Mutating a minibinder against a Buttiauxella DUF1120 protein

The target is a DUF1120 domain-containing protein from Buttiauxella.

Target sequence: MRNIMMASVILSLANSSYAAGSIPLKVEGKILTASCTPTFSNGGVIDYGNIVASTLNPTSATKLETKNITLTINCVSPTKVGFSSNDDRQDSDAALYNINVDPAYNFGLGKTATGVNIGSYAVQLNNSAVTADGVNANLIYIQKDNFSNPDRSWTDCGGFYAQSLQQDNWRIMTVGTGLDPIAFTTAEFPMGVTAGIQATDTLGLIDNTPIDGQLTFSLIYL

Starting binder sequence: MTVETAKKEIDEAFKKAKELLKKEKSKETQKEVKELFKKNLFLLAFLHHNAPGDSFQPIFKTVYDLDRALRKKFEVGSNPDHAKIIEKAKQ

All structures and binding effects here are computed, not measured, and may be mistaken.

1. What does H to P at position 82, in the binder's helix 4, do? Prediction: Computed binding goes up. H82 hydrogen-bonds to target D102 and lies against D102 and Y161, whereas proline rests on the target's Y105 and Y161. The backbone of binder N79 gains a hydrogen bond to target Y105, and binder R71 engages target Q167 and D168, so the benefit may be indirect. This mutant becomes the parent sequence, on which further mutations are made.

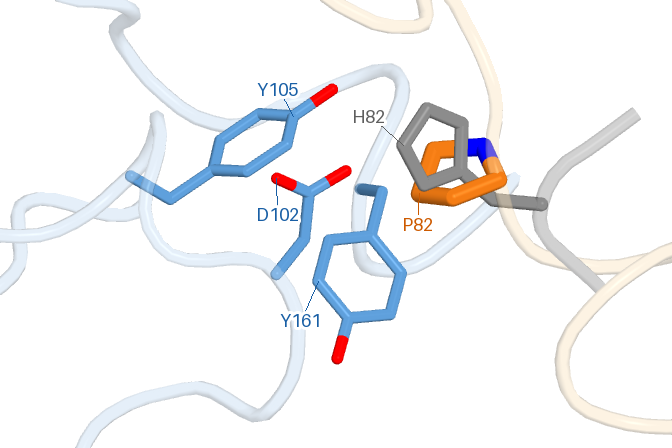
H to P at position 82, with the old side chain gray, the new one orange, and target D102, Y105 and Y161 blue. The close-ups each come from a single predicted structure, whose polar contacts are dashed; the discussion ignores those that don't recur across predictions.

2. What follows from R to F at position 68, in helix 3, with V to D at loop position 76? Prediction: The pair is expected to reduce affinity greatly. Phenylalanine touches target Q90, Q167 and W170 but cannot keep arginine's hydrogen bond to Q90 or salt bridge with D91. Position 76 loses its faint contact with target W170, and the binder shifts. Either mutation could be responsible, and neither is kept.

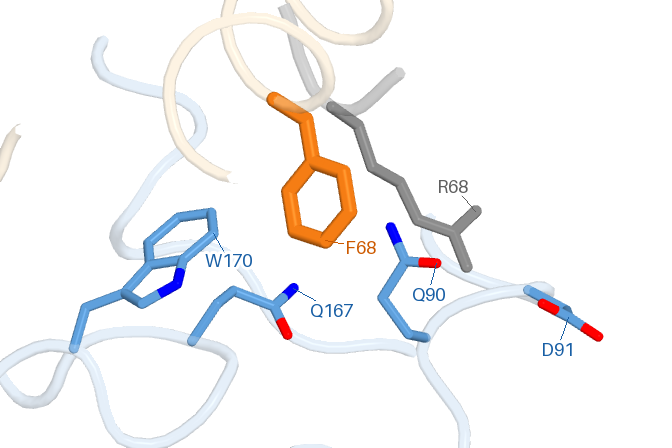
R to F at position 68, with target Q90, D91, Q167 and W170.

3. How does Y to H at position 64, in helix 3, fare? Prediction: Computed binding is essentially unchanged. The smaller ring gives up hydrogen bonds to target D93 and Q167 but still covers A95 and P103, suggesting that those bonds are dispensable. The parent sequence keeps Y64.

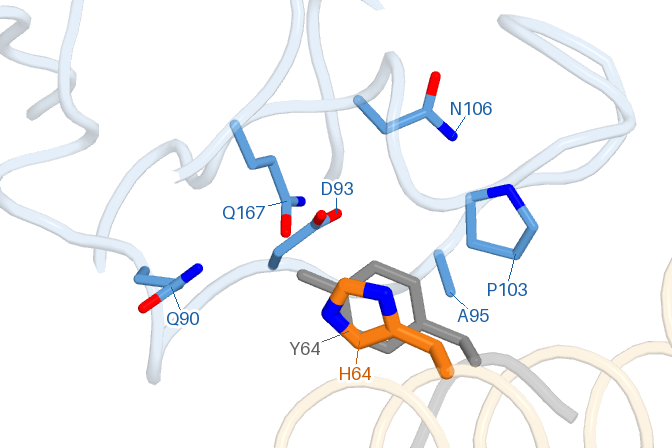
Y to H at position 64, with target D93, A95, P103 and Q167.

4. What happens with F to I at position 56, in helix 3, and S to P at loop position 78? Prediction: The mutant is superior by the score. Serine only grazes the target, while proline settles against its A104, Q166 and W170 and makes a backbone hydrogen bond to Q143. Position 56 loses its contact with target Y97. A stiffer, closer-fitting loop is a plausible cause, although neither mutation is tested alone. Both enter the parent sequence.

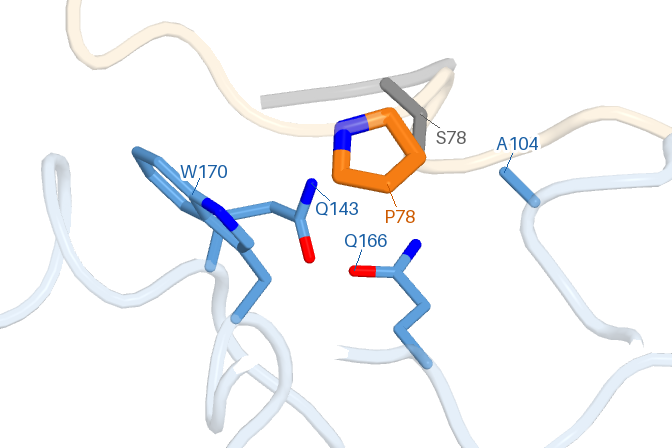
S to P at position 78, with target A104, Q143, Q166 and W170.

5. Does P to Y at position 82, in helix 4, make a difference? Prediction: Affinity is expected to stay about the same. In this parent sequence, proline touches target Y105 and Q163, while tyrosine finds no stable partner. Binder N79 gains a hydrogen bond to target D102, which may compensate. Proline stays, though its own contacts appear not to be essential.

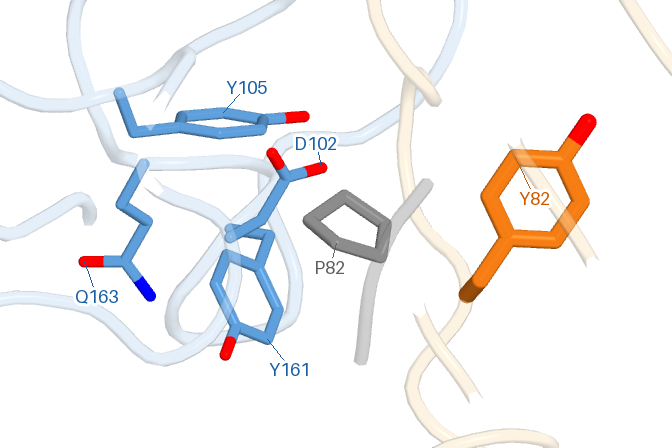
P to Y at position 82, with target D102, Y105, Y161 and Q163.

6. What comes of F to Y at position 60, in helix 3, plus E to D at loop position 75? Prediction: The mutant is about level by the score. Y60 retains contact with target Y97, V101 and P103, adds A95, L96 and N100, and hydrogen-bonds to the N100 backbone. Either acid at position 75 only brushes target W170. Losses elsewhere, including binder Q57's bond to target A94, may offset the gains. Neither mutation is kept.

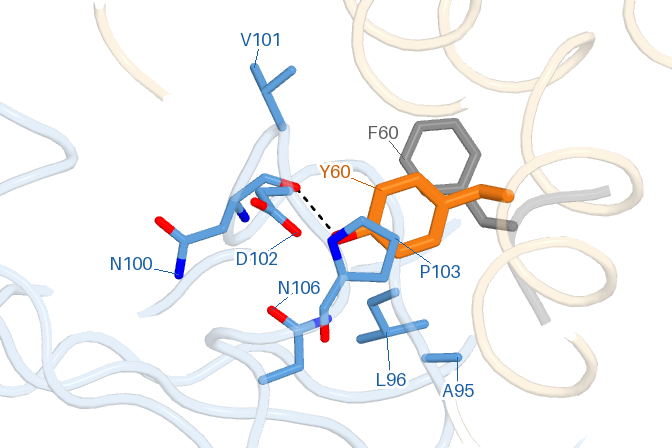
F to Y at position 60, with target A95, L96, N100, V101 and P103.

7. How do V to S at loop position 76 and P to D at position 82, in helix 4, act together? Prediction: Computed binding hardly moves. Position 76 remains on the fringe. D82 trades proline's packing for a hydrogen bond to target Y105 and a salt bridge with target R171, but it also sits near the target's D102, where repulsion may cancel the benefit. The parent sequence stands.

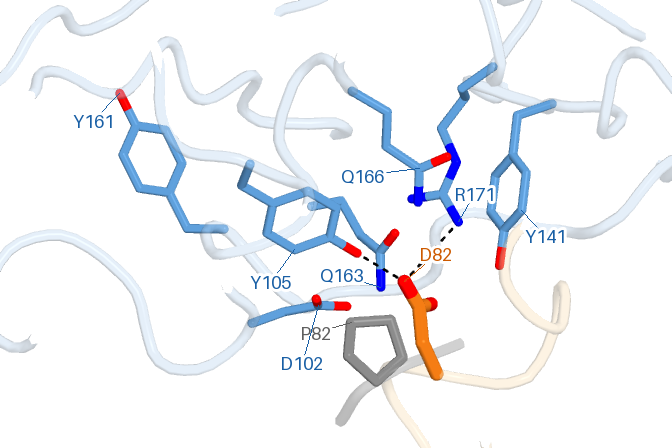
P to D at position 82, with target D102, Y105 and R171.

8. What is the effect of L to R at position 41, in helix 2? Prediction: No clear change in affinity is expected. Leucine lies against target V101 and D102; arginine forms a salt bridge with D102 but leaves V101. Charged groups pay a price for shedding water, so this may be an even trade. L41 is retained.

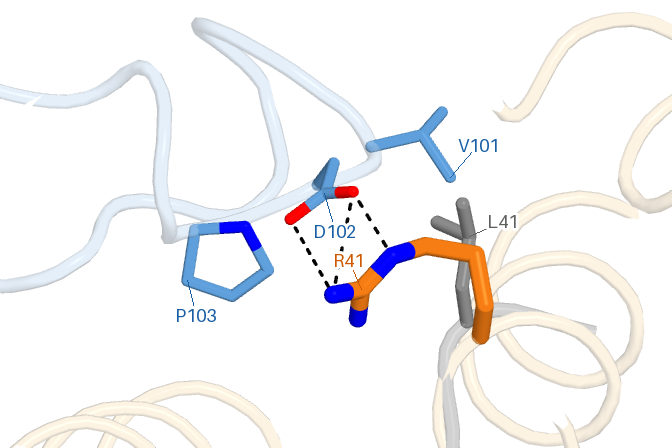
L to R at position 41, with target V101, D102 and P103.

9. What about I to F at position 56, in helix 3, with V to I at loop position 76? Prediction: Computed binding holds roughly steady. Neither side chain at position 56 has a lasting target contact in this comparison, and isoleucine at 76 skims target W170 much as valine does. Restoring F56 without evident cost points to P78 as the likelier source of mutant 4's gain. Both mutations are set aside.

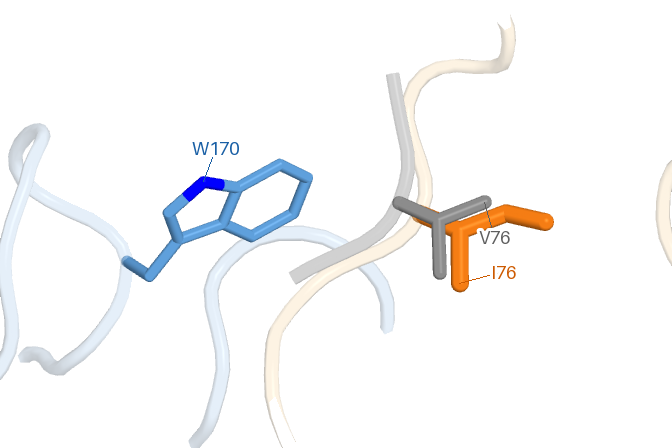
V to I at position 76, with target W170.

10. Where do D to L at loop position 81 and I to L at position 86, in helix 4, lead? Prediction: The result is a near tie by the score. Position 81 stays at the edge of the interface whether charged or nonpolar. L86 keeps the contact with target V101 and adds Y161, apparently serving about as well as isoleucine. The parent sequence is unchanged.

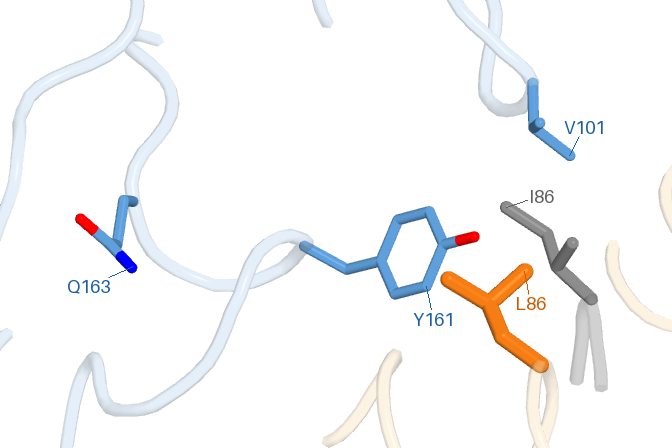
I to L at position 86, with target V101, Y161 and Q163.

11. What results from D to Q at position 67, in helix 3, and A to D at position 83, in helix 4? Prediction: The pair is expected to enhance affinity. Alanine has no regular partner, but D83 fits against target G159, F160 and Y161 and hydrogen-bonds to the backbone of the latter two. A carboxylate is a good acceptor for backbone NH groups. Position 67 makes no consistent contact before or after, so D83 is the likelier contributor, though it is not tested separately. Both mutations are carried forward.

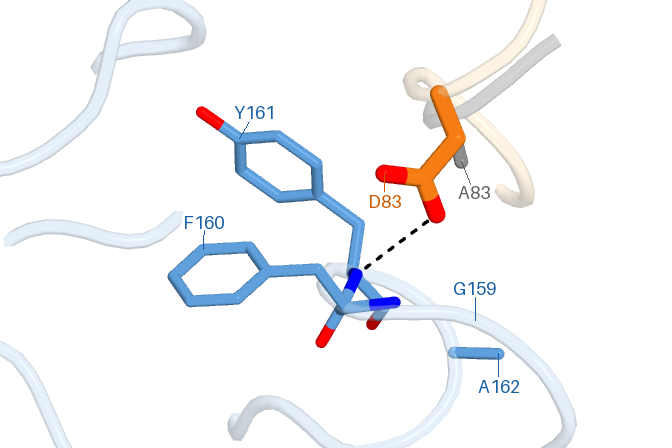
A to D at position 83, with target G159, F160, Y161 and A162.

12. How does the binder respond to L to F at position 41 and L to K at position 44, both in helix 2? Prediction: Computed binding goes down. F41 preserves contact with target V101 and D102 and also reaches Y161. K44 exchanges leucine's packing against target P103 for a hydrogen bond to the V101 backbone. Losing nonpolar cover over P103 may be the cost, but the bulkier F41 cannot be excluded. Both leucines stay.

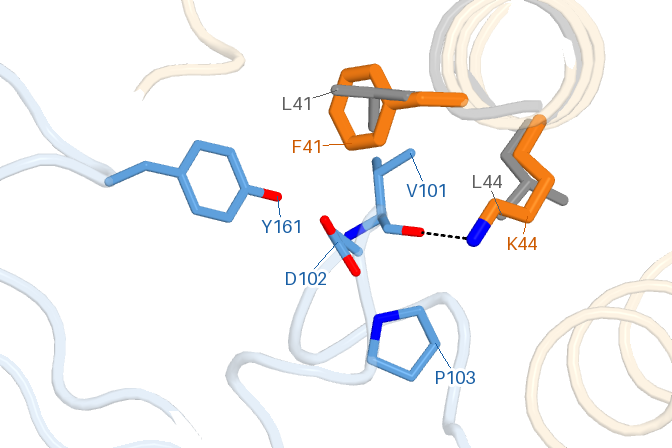
L to F at position 41 and L to K at position 44, with target V101, D102, P103 and Y161.

13. What do G to K at position 53, in helix 3, and P to K at loop position 78 bring? Prediction: This mutant is inferior by the score. K53 makes fuller contact with target Y97 than glycine does. K78 still meets target A104 and Q166 and gains a salt bridge with D168, but loses W170. Binder R71 also loses its bond to target Q167. A looser loop might explain the decline, although K53 could contribute. Neither mutation is adopted.

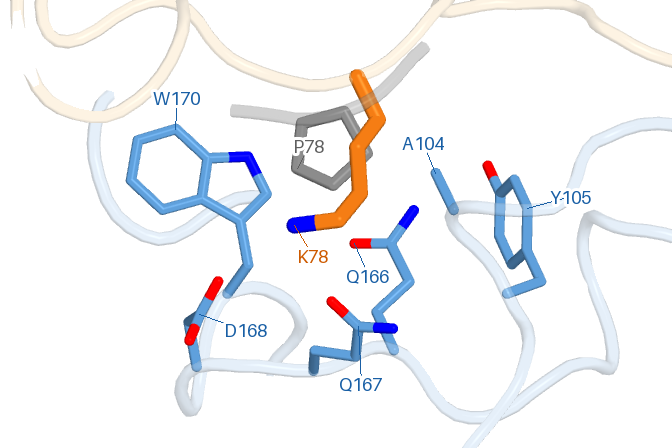
P to K at position 78, with target A104, Q166, D168 and W170.

14. What if R to N at position 68, in helix 3, accompanies P to N at position 82, in helix 4? Prediction: Computed binding goes down sharply. The short N68 scarcely reaches target Q90 and lacks arginine's salt bridge with D91. N82 hydrogen-bonds to target D102 and Y105 but no longer rests on Y161. Since position 82 tolerates other residues in mutants 5 and 7, suspicion falls on N68 or on the combination. Both mutations are discarded.

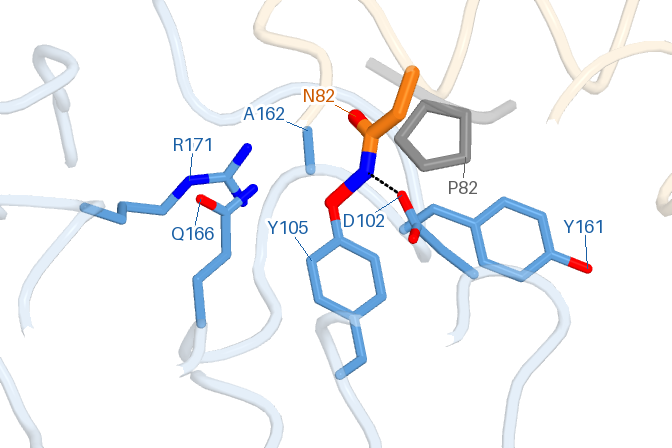
P to N at position 82, with target D102, Y105 and Y161.

15. How do Y to L at position 64, in helix 3, and P to Q at loop position 80 compare with the parent sequence? Prediction: Expected affinity is much the same. Leucine drops tyrosine's hydrogen bonds but, like histidine earlier, stays against target A95 and P103. Q80 adds a hydrogen bond to target T155 and preserves those to Y105, Y141 and R171, which come from the binder's backbone and so need not depend on proline. Neither mutation is kept.

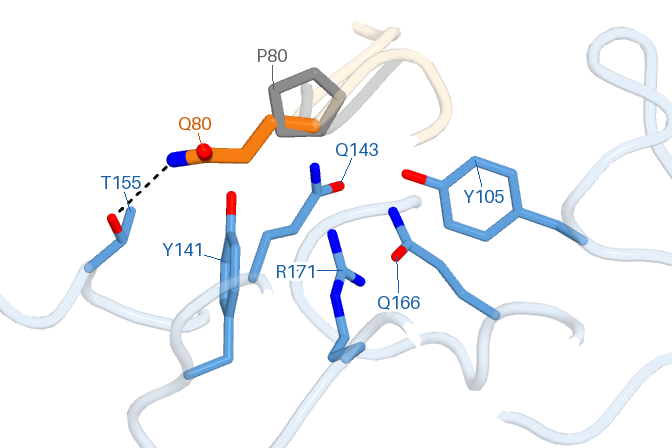
P to Q at position 80, with target Y105, Y141, T155 and R171.

16. What does R to D at position 71, in helix 3, do? Prediction: It is expected to reduce affinity severely. Arginine hydrogen-bonds to target Q167 and forms a salt bridge with D168. The mutant cannot be placed reliably on the target, so its contacts are unknown. The charge reversal probably replaces attraction to D168 with repulsion. R71 remains.

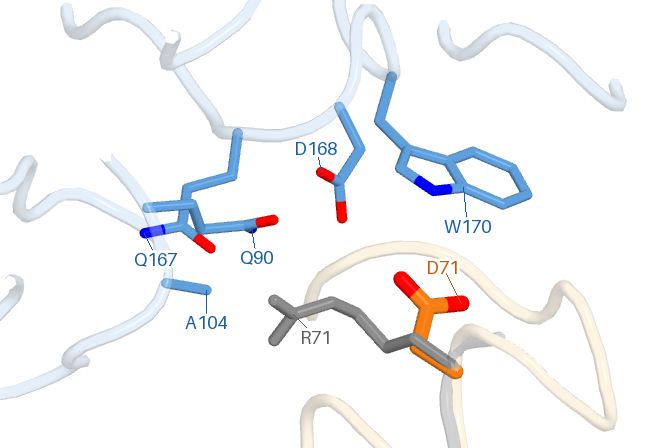
R to D at position 71, overlaid on the parent sequence's pose, with target Q167, D168 and W170.

17. How does R to L at position 68, in helix 3, turn out? Prediction: Computed binding is little altered. Leucine still leans on target Q90, without arginine's hydrogen bond or its salt bridge with D91. Binder K72 picks up polar contacts with target Q90 and D168, perhaps compensating. Loss of this arginine's charge alone therefore seems insufficient to explain mutants 2 and 14. The parent sequence keeps R68.

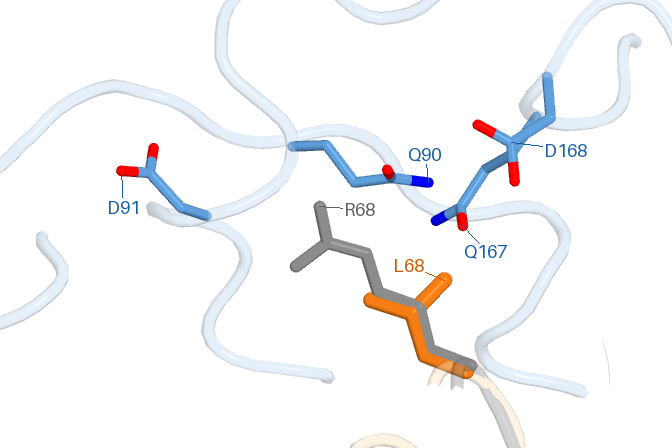
R to L at position 68, with target Q90, D91, Q167 and D168.

The best design overall is mutant 11, which is far superior to the start by the score and has a confidently predicted interface. It carries F to I at position 56, D to Q at 67, S to P at 78, H to P at 82 and A to D at 83.

Final binder sequence: MTVETAKKEIDEAFKKAKELLKKEKSKETQKEVKELFKKNLFLLAFLHHNAPGDSIQPIFKTVYDLQRALRKKFEVGPNPDPDKIIEKAKQ

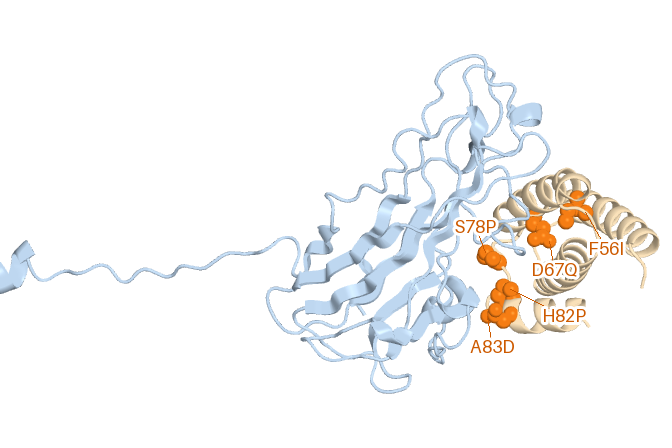
The final complex, with the target pale blue, the binder pale orange, and side chains that differ from the start as orange spheres.

The predictions favor a binder that covers the target's loop from A94 to P103 with largely nonpolar or aromatic side chains, here L41, L44, H48, I56, F60, Y64 and I86, while binder Q57 hydrogen-bonds to that loop's backbone. Position 64 seems to need packing more than hydrogen bonding, and position 41 also accepts arginine. The clearest preference is for arginine at binder position 71, facing target Q167 and D168. At position 68, either arginine or leucine serves against target Q90.

Further along the binder, the predictions favor proline at 78 beside target A104 and W170, a backbone at 80 that can bond to target Y105, Y141 and R171, and proline over histidine at the fairly tolerant position 82. They also favor aspartate at 83 against the backbone of target F160 and Y161, although the evidence for 78 and 83 comes from paired mutations.

Above all, they argue against aspartate at binder position 71. They also disfavor the binder combinations F68 with D76, N68 with N82, F41 with K44, and K53 with K78. An added salt bridge or hydrogen bond is not in itself enough to raise predicted affinity, especially where it displaces existing packing.